The target is dihydrofolate reductase from the Patescibacteria group.

Target sequence: MNKPIISIICALSDTRVIGIGDRIPWHIREDLIRFKEKTLHHTIIMGRATFDSLLKYYQKSGRPIPERNHIIATRDKNYSVAIPKTFIVSSIDKALEKAKEIELEEVFISGGASIFKQTIDRAQKLYLTIVHTDLPGDKYFPDYSQFKKIVNKVDGESENHHYTFLDLER

Starting binder sequence: MYDIDDEDFDLYLLALLQRFENAPGMSAEEKAQEIYELVINDEDFPLSEDDAQKVKNFALDFFE

Computed backbone of the complex, before any changes:
Amino acid sequence: MNKPIISIICALSDTRVIGIGDRIPWHIREDLIRFKEKTLHHTIIMGRATFDSLLKYYQKSGRPIPERNHIIATRDKNYSVAIPKTFIVSSIDKALEKAKEIELEEVFISGGASIFKQTIDRAQKLYLTIVHTDLPGDKYFPDYSQFKKIVNKVDGESENHHYTFLDLER
Amino acid sequence: MYDIDDEDFDLYLLALLQRFENAPGMSAEEKAQEIYELVINDEDFPLSEDDAQKVKNFALDFFE
């Protein structure tokens, strides 16, 4: 069994909003690139709905799925996919156990709100993008005040948003 | 101009598709039109109008 770093990667507002309804109210080119660069060739834990959309996109586009291990947490016992490096598990605890089997270095938890809440106490690193806005929302990232060590902090600006990349450890 | 076959564009478009996938009260045409409006106006991912129309058509098929 390996001991990968357990990391969370997420964009959130100054008030910890990560969504309103089923929408994310921003998109930031540098955040998408950062997500890609951090996670490529590693393992991502995600929910079924997120993975189904990803699979549908690449099937319809005919483009290959980028090289990552995918651990899909779902309670649907009948869900299965025949995709290399994709693993279906029934809980977050089982997702983390599977990550120890297949990931040498770092596993990334990409949300949503329920998964972040279940995993933040076990995470060792946070890769946050703070989008400097006070938009209202109904999906929130959990309190992360216990992560007091700033490893990296980089301010940036896209067309409509000021943001900060904030890498945190306990 | 961004190439719509670029991996970075795949991430961008997939993120947009996921934002609208569960939007209540919107038809597939309405979702595809919203994505068109976002991409045609996005200075961070500039596309030609022809490529933006291809994106709209892809989104329509994705949501149907």

All structures and binding effects here are computed rather than measured, and may be mistaken.

## Step 1: D5N, D44G

The loop mutations D5N and D44G are predicted to make the binder hold the target better. Binder Asn5 keeps the backbone hydrogen bond that Asp5 makes to target Arg63. Gly44 gives up most of Asp44's packing against target Arg29, which loses its hydrogen bond to binder Tyr2 but gains a salt bridge to binder Asp42. That new charge pair may explain the gain. This variant becomes the parent sequence, on which further mutations are made.

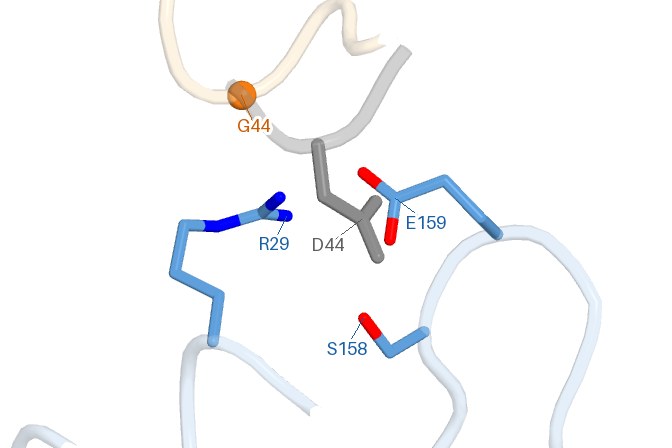
D44G near target Arg29, Ser158 and Glu159, with the old side chain in gray, the new in orange and target residues in blue. Throughout, dashed lines are the polar contacts of just the one model drawn; the description keeps to bonds found in a majority of the models.

## Step 2: D10E, L14I

D10E and L14I, applied to the first helix, yield a much looser predicted binder. Binder Glu10 keeps Asp10's hydrogen bond to target Tyr57 and salt bridge to Arg63, and adds a hydrogen bond to Tyr58. Binder Ile14 still lies against target Leu54 and Tyr57 but trades Ser53 for Tyr58. These contacts do not explain so large a drop. The parent sequence stays.

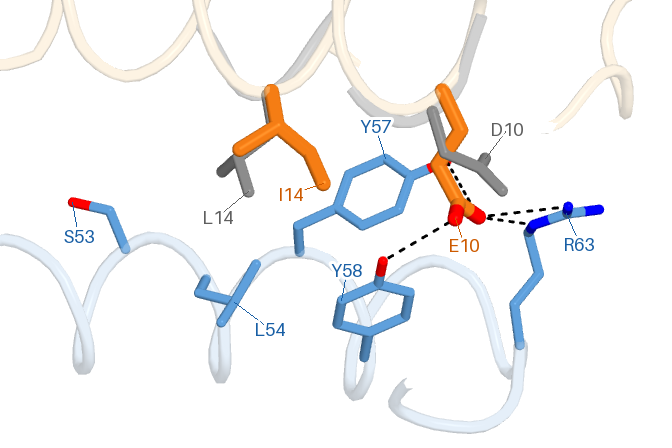
D10E and L14I with target Ser53, Leu54, Tyr57, Tyr58 and Arg63.

## Step 3: D10M, Q18S, F58K

Between the parent sequence and the D10M, Q18S, F58K variant, the better predicted binder is the parent, by far. The variant cannot be placed reliably on the target. Binder Met10 lacks the charge that pairs Asp10 with target Arg63, and Ser18 is shorter than the glutamine that reaches the backbone of target Thr50. Binder Lys58 replaces a ring lying against target Tyr57 and Lys60, possibly bringing like charges together.

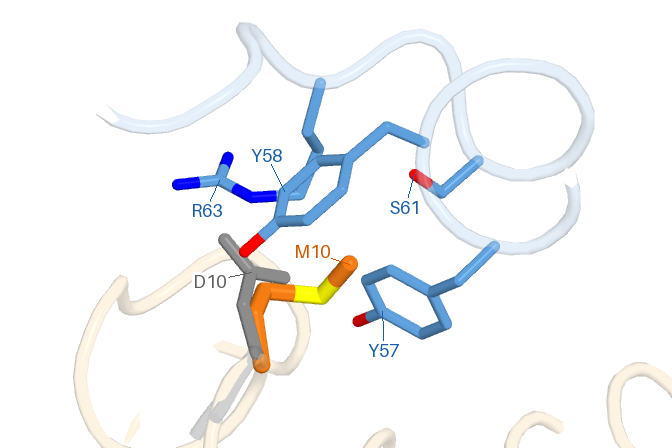
D10M, laid onto the parent's pose, with target Tyr57, Tyr58, Ser61 and Arg63.

## Step 4: R19M, G44Y, F58L

R19M, G44Y and F58L make the binder's predicted hold worse. In the first helix, binder Met19 still rests on target Trp26 but cannot supply Arg19's hydrogen bond to His27. Binder Tyr44 restores packing with target Arg29, while Leu58, in the third helix, meets the same residues as Phe58. The lost hydrogen bond or the smaller surface at position 58 may contribute. The parent sequence is kept.

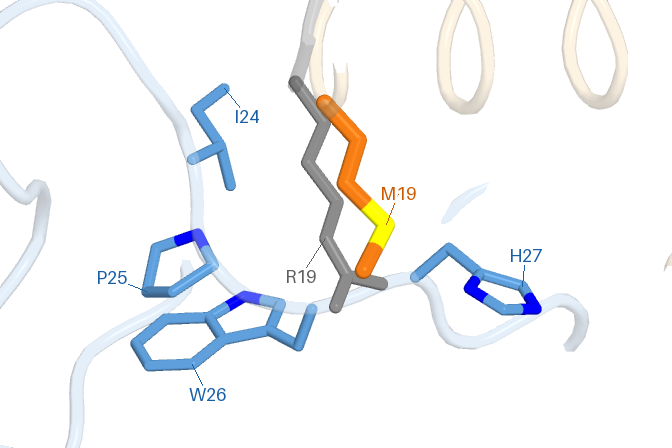
R19M with target Ile24, Pro25, Trp26 and His27.

## Step 5: N5G, E43P, F62W

Applying N5G, E43P and F62W yields a tighter predicted binder. Binder Gly5 keeps the bond to target Arg63, which needs only backbone. Pro43 removes a binder acid from near target Glu159, perhaps easing repulsion. In the third helix, the larger ring of Trp62 covers target Lys56, Tyr57 and Lys60, without Phe62's Ser53 contact or backbone bond to Lys56. Binder Tyr2 also settles along target Ser61 to Arg63 through backbone hydrogen bonds. No single mutation can be credited, and all pass into the parent sequence.

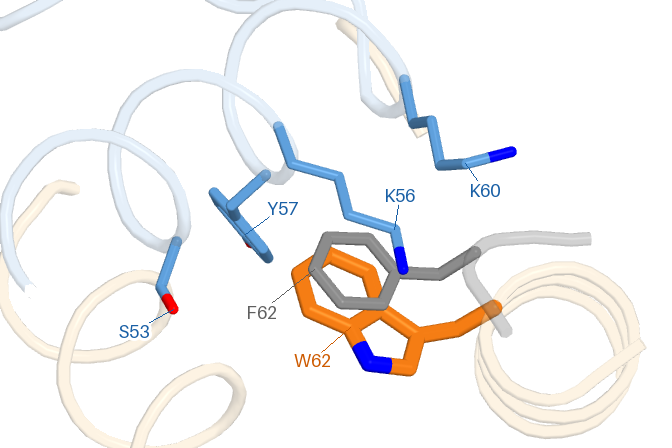
F62W with target Ser53, Lys56, Tyr57 and Lys60.

## Step 6: Y2E, G5S, L14K, D61L

Of the parent sequence and the Y2E, G5S, L14K, D61L variant, the parent is expected to bind far better. The variant's position on the target is uncertain. It lacks the binder Tyr2 ring that lies along target Gly62 and Arg63, and the Asp61 charge that pairs with target Lys60. Binder Lys14 also puts a charge where leucine meets target Leu54 and Tyr57, which is probably costly.

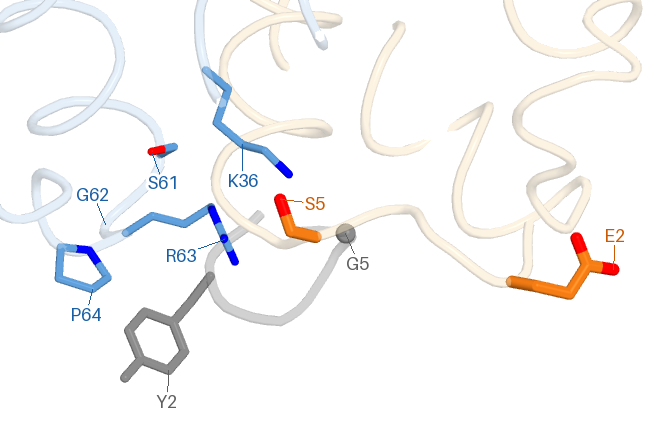
Y2E and G5S, laid onto the parent's pose, with target Lys36, Ser61, Gly62, Arg63 and Pro64.

## Step 7: G5Q, L11D, L14K

G5Q, L11D and L14K make predicted binding much worse. Binder Gln5 loses the backbone bond to target Arg63. Asp11 only grazes target Leu32 and Lys36, which Leu11 lies against, and Lys14 leaves target Leu54 to hydrogen-bond with Tyr58. Charged groups are costly to strip of water, so they probably substitute poorly for these first-helix leucines. The parent sequence stands.

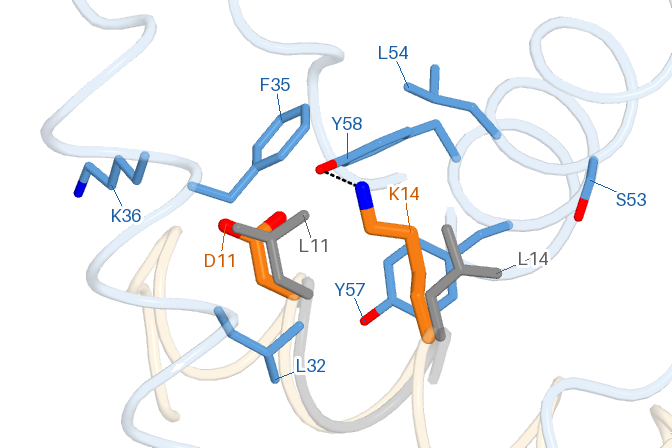
L14K and L11D with target Leu32, Phe35, Lys36, Ser53, Leu54, Tyr57 and Tyr58.

## Step 8: D8E, A15Q, Q18I, R19Q

D8E, A15Q, Q18I and R19Q, all in the first helix, yield a tighter binder in the prediction. Binder Glu8 keeps Asp8's salt bridge to target Lys36, and its extra length lets it pair with Arg29 and lie across Leu32 and Ile33. Binder Gln15 leaves Ala15's contact with target Leu32 for Ile24 and His27, taking over the His27 hydrogen bond from Arg19. Gln19 turns to target Arg23, and Ile18 rests on target Ser53, which Gln18 only skims. Binder Asp6 also pairs with target Arg29. The gain plausibly comes from this wider coverage, and the set joins the parent sequence.

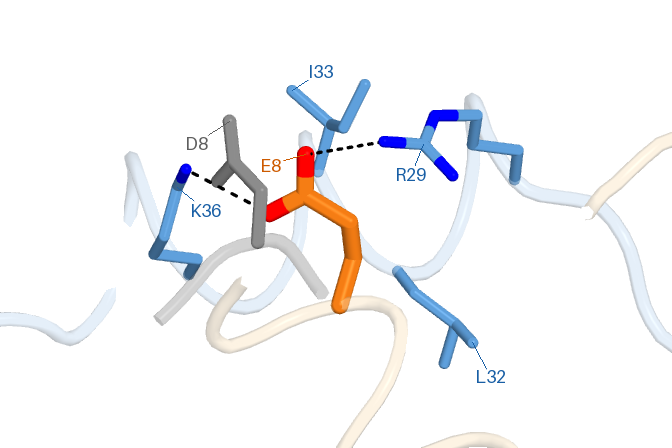
D8E with target Arg29, Leu32, Ile33 and Lys36.

## Step 9: Y2Q, D6Q, E8K, D10I

Comparing the parent sequence with the Y2Q, D6Q, E8K, D10I variant, the prediction strongly favors the parent. No dependable bound arrangement emerges for the variant. Binder Asp6, Glu8 and Asp10 pair with the basic patch of target Arg29, Lys36 and Arg63. Neutralizing or reversing their charges probably undoes that attraction, and the binder's Tyr2 ring is gone too.

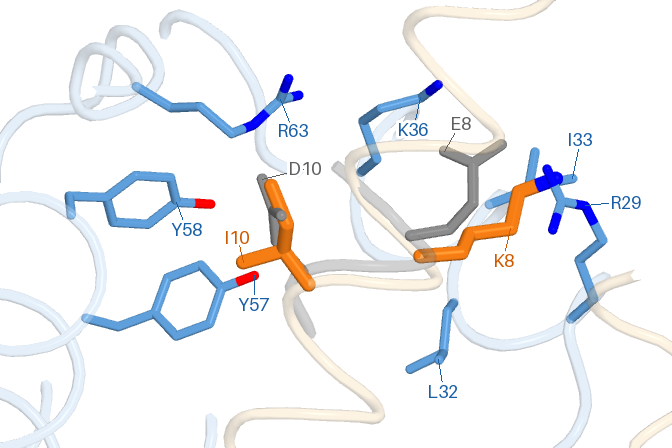
E8K and D10I, laid onto the parent's pose, with target Arg29, Leu32, Ile33, Lys36, Tyr57, Tyr58 and Arg63.

## Step 10: E7R, L11F

E7R and L11F make the modelled binding much weaker. In the first helix, binder Glu7 lies against target Lys36 and Pro66 and pairs with Arg68, whereas Arg7 only brushes Pro64 and Pro66. Binder Phe11 meets target Leu32 and Phe35 as Leu11 does, but the binder shifts and Asp6 loses target Arg29. Charge repulsion or the bulkier ring could be responsible. The parent sequence is unchanged.

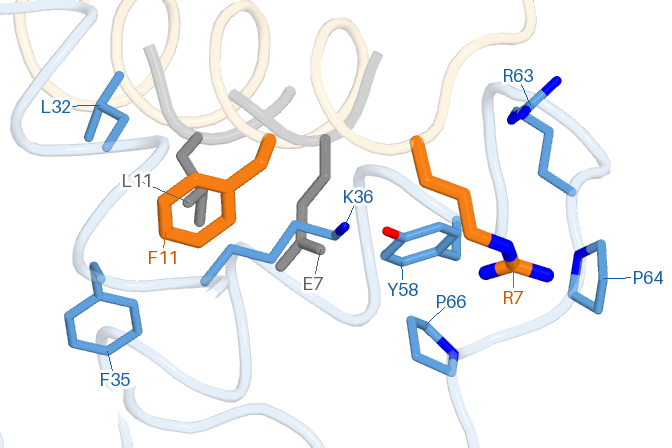
E7R and L11F with target Leu32, Phe35, Lys36, Tyr58, Arg63, Pro64 and Pro66.

## Step 11: G5D, L13W, L14W, E21K

Applied together, G5D, L13W, L14W and E21K yield a far looser predicted binder. Binder Asp5 gains a salt bridge to target Arg63, and Trp13 stays on target Tyr57. Trp14 keeps Leu14's partners, adding target Thr50 and a hydrogen bond to Ser53, while Lys21 loses Glu21's faint contact with target Lys56. Binder Tyr2, however, loses its backbone bonds to target Ser61 and Arg63. The large rings may disturb the fit despite their added contacts. The parent sequence stays.

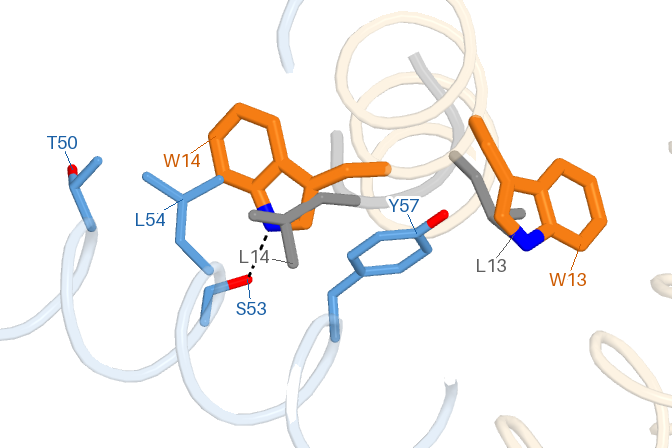
L14W and L13W with target Thr50, Ser53, Leu54 and Tyr57.

## Step 12: E7S, Q15R, Q19K

Of the parent sequence and the E7S, Q15R, Q19K variant, the parent is the much better predicted binder. Binder Ser7 hydrogen-bonds to target Lys36 but cannot replace the Arg68 salt bridge. Arg15 abandons target Ile24 and His27 for Leu32 and a salt bridge to Asp31, and Lys19 loosens the contact with target Arg23. Each mutation makes the binder more positive, which probably suits this basic surface poorly.

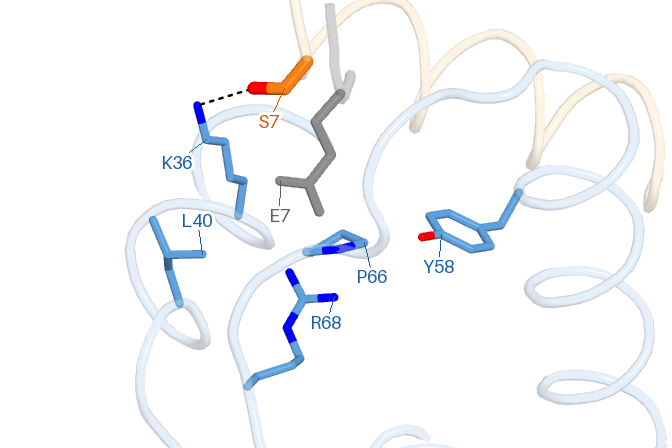
E7S with target Lys36, Leu40, Tyr58, Pro66 and Arg68.

## Step 13: D6Y, E7M, D10V, W62S

D6Y, E7M, D10V and W62S make the expected binding far worse, and the variant is not kept. Its placement is too uncertain to read contacts from. It lacks the binder acids that pair with target Arg29, Arg68 and Arg63, and Ser62 is too small to cover target Lys56 and Tyr57 as tryptophan does. Hydrophobic side chains seem unable to stand in for these charge pairs.

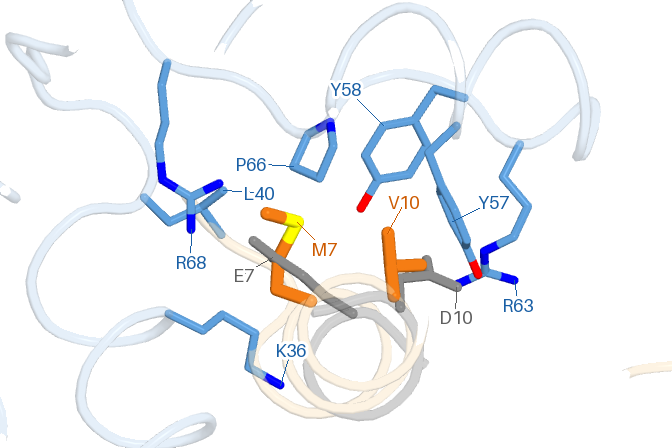
E7M and D10V, laid onto the parent's pose, with target Lys36, Leu40, Tyr57, Tyr58, Arg63, Pro66 and Arg68.

## Step 14: M1Y, S27T, G44S

M1Y, S27T and G44S yield a binder predicted to be about equivalent to the parent sequence, which is kept. Binder Tyr1 trades Met1's contact with target Ser61 for Gly62 and Arg63, while Tyr2 lets go of Arg63, so the changes may cancel. Binder position 27 stays clear of the target, and Ser44, like glycine, only grazes it near Arg29.

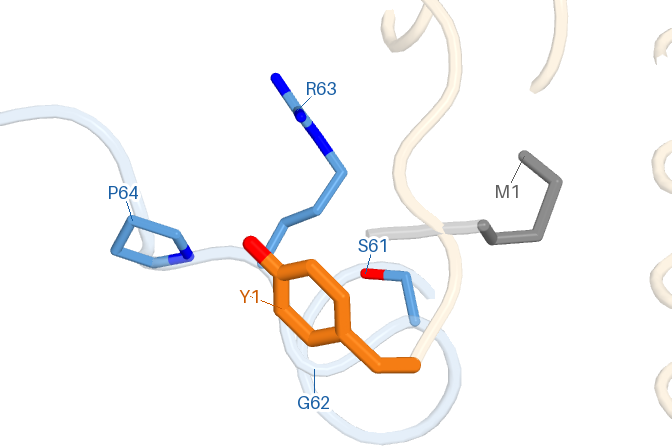
M1Y, with the old binder laid onto the new pose, near target Ser61, Gly62, Arg63 and Pro64.

## Step 15: E8D, D42T

Between the parent sequence and the E8D, D42T variant, the better predicted binder is the parent. Binder Asp8 still pairs with target Arg29 and Lys36 but no longer lies along Arg29, which also loses its salt bridge to binder Asp6. Binder position 42 makes only glancing contact before and after. Glutamate's extra reach may therefore matter at position 8, though it is not tested alone.

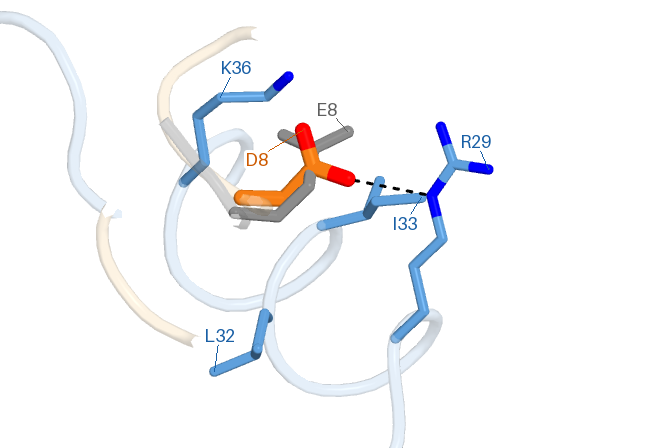
E8D with target Arg29, Leu32, Ile33 and Lys36.

## Step 16: E8V, L11M, Y12I, L17Q

E8V, L11M, Y12I and L17Q make predicted binding worse, so the parent sequence stands. Binder Val8 retains contact with target Leu32 and Ile33 but forfeits the salt bridges to Arg29 and Lys36. Met11 keeps Leu11's partners, Ile12 moves from target His27 to Arg29 and Leu32, and polar Gln17 largely withdraws from target Tyr57. The missing charge and reduced cover on that ring are both plausible causes.

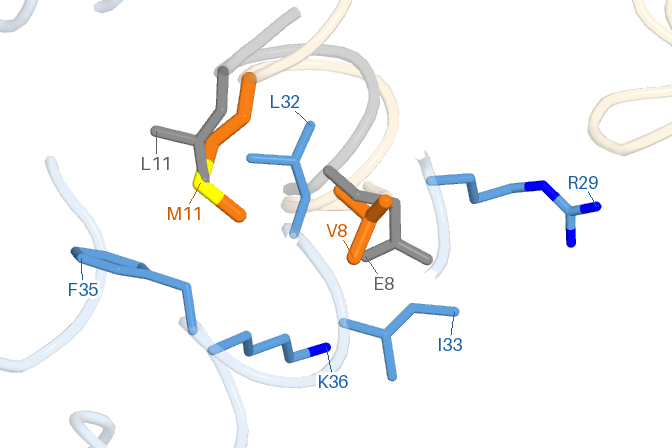
E8V and L11M with target Arg29, Leu32, Ile33, Phe35 and Lys36.

## Step 17: L14I, D42E, N57A

Applying L14I, D42E and N57A yields a binder expected to roughly match the parent sequence, which is retained. Binder Ile14 drops target Ser53 but keeps Leu54 and Tyr57. Glu42, like Asp42, only skims target His27, and binder position 57 has no lasting contact. Isoleucine appears tolerable at position 14, which points to D10E as the likelier problem in step 2, although the backgrounds differ.

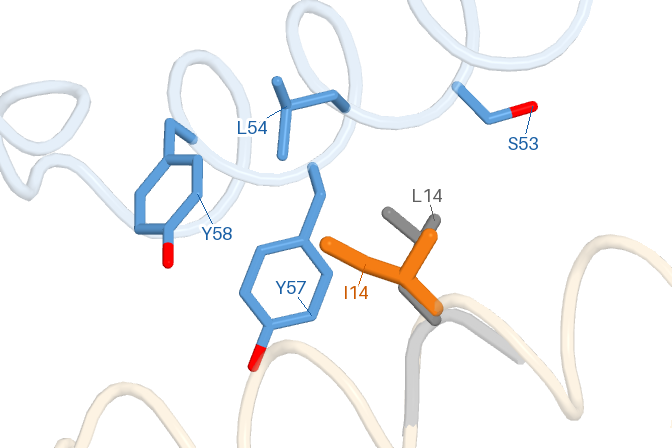
L14I with target Ser53, Leu54, Tyr57 and Tyr58.

## The resulting design

The best design comes from step 8 and is predicted to bind far better than the start, with a confidently modelled interface. It carries D5G, D8E, A15Q, Q18I, R19Q, E43P, D44G and F62W.

Final binder sequence: MYDIGDEEFDLYLLQLLIQFENAPGMSAEEKAQEIYELVINDPGFPLSEDDAQKVKNFALDWFE

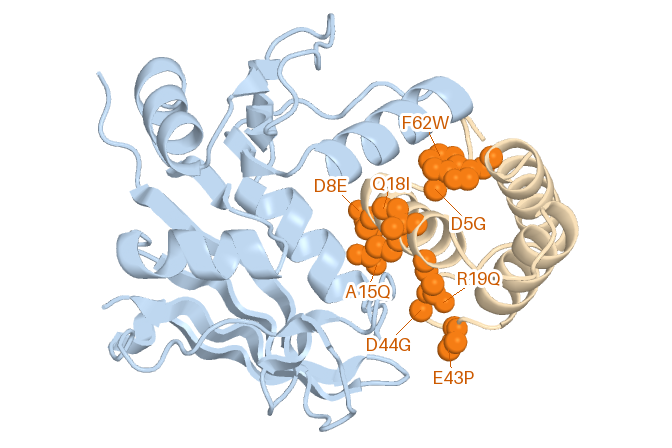
The final complex, with the target in pale blue, the binder in pale orange and side chains that differ from the start as orange spheres.

## What the target wants

The predictions, all from combined mutations, favor acids around the start of the binder's first helix: Asp6 for target Arg29, Glu7 for Arg68, Glu8 for Arg29 and Lys36, and Asp10 for Arg63. Length seems to matter, with glutamate preferred at position 8 and aspartate at 10.

They also favor medium-sized aliphatic side chains along that helix: binder Leu11 against target Leu32 and Phe35, leucine or isoleucine at 14 against Leu54 and Tyr57, and Leu13 and Leu17 on Tyr57. Binder Phe58 and Trp62 add aromatic cover to target Tyr57, while Asp61 pairs with target Lys60. At the edges, binder Gln15 hydrogen-bonds to target His27, and Tyr2 lies along target Ser61 to Arg63.

The changes to avoid are removing or reversing the first-helix acids, adding positive charge to the binding face, and putting charged or bulky residues at binder positions 11 and 14. Binder positions 1, 27 and 57 appear more forgiving.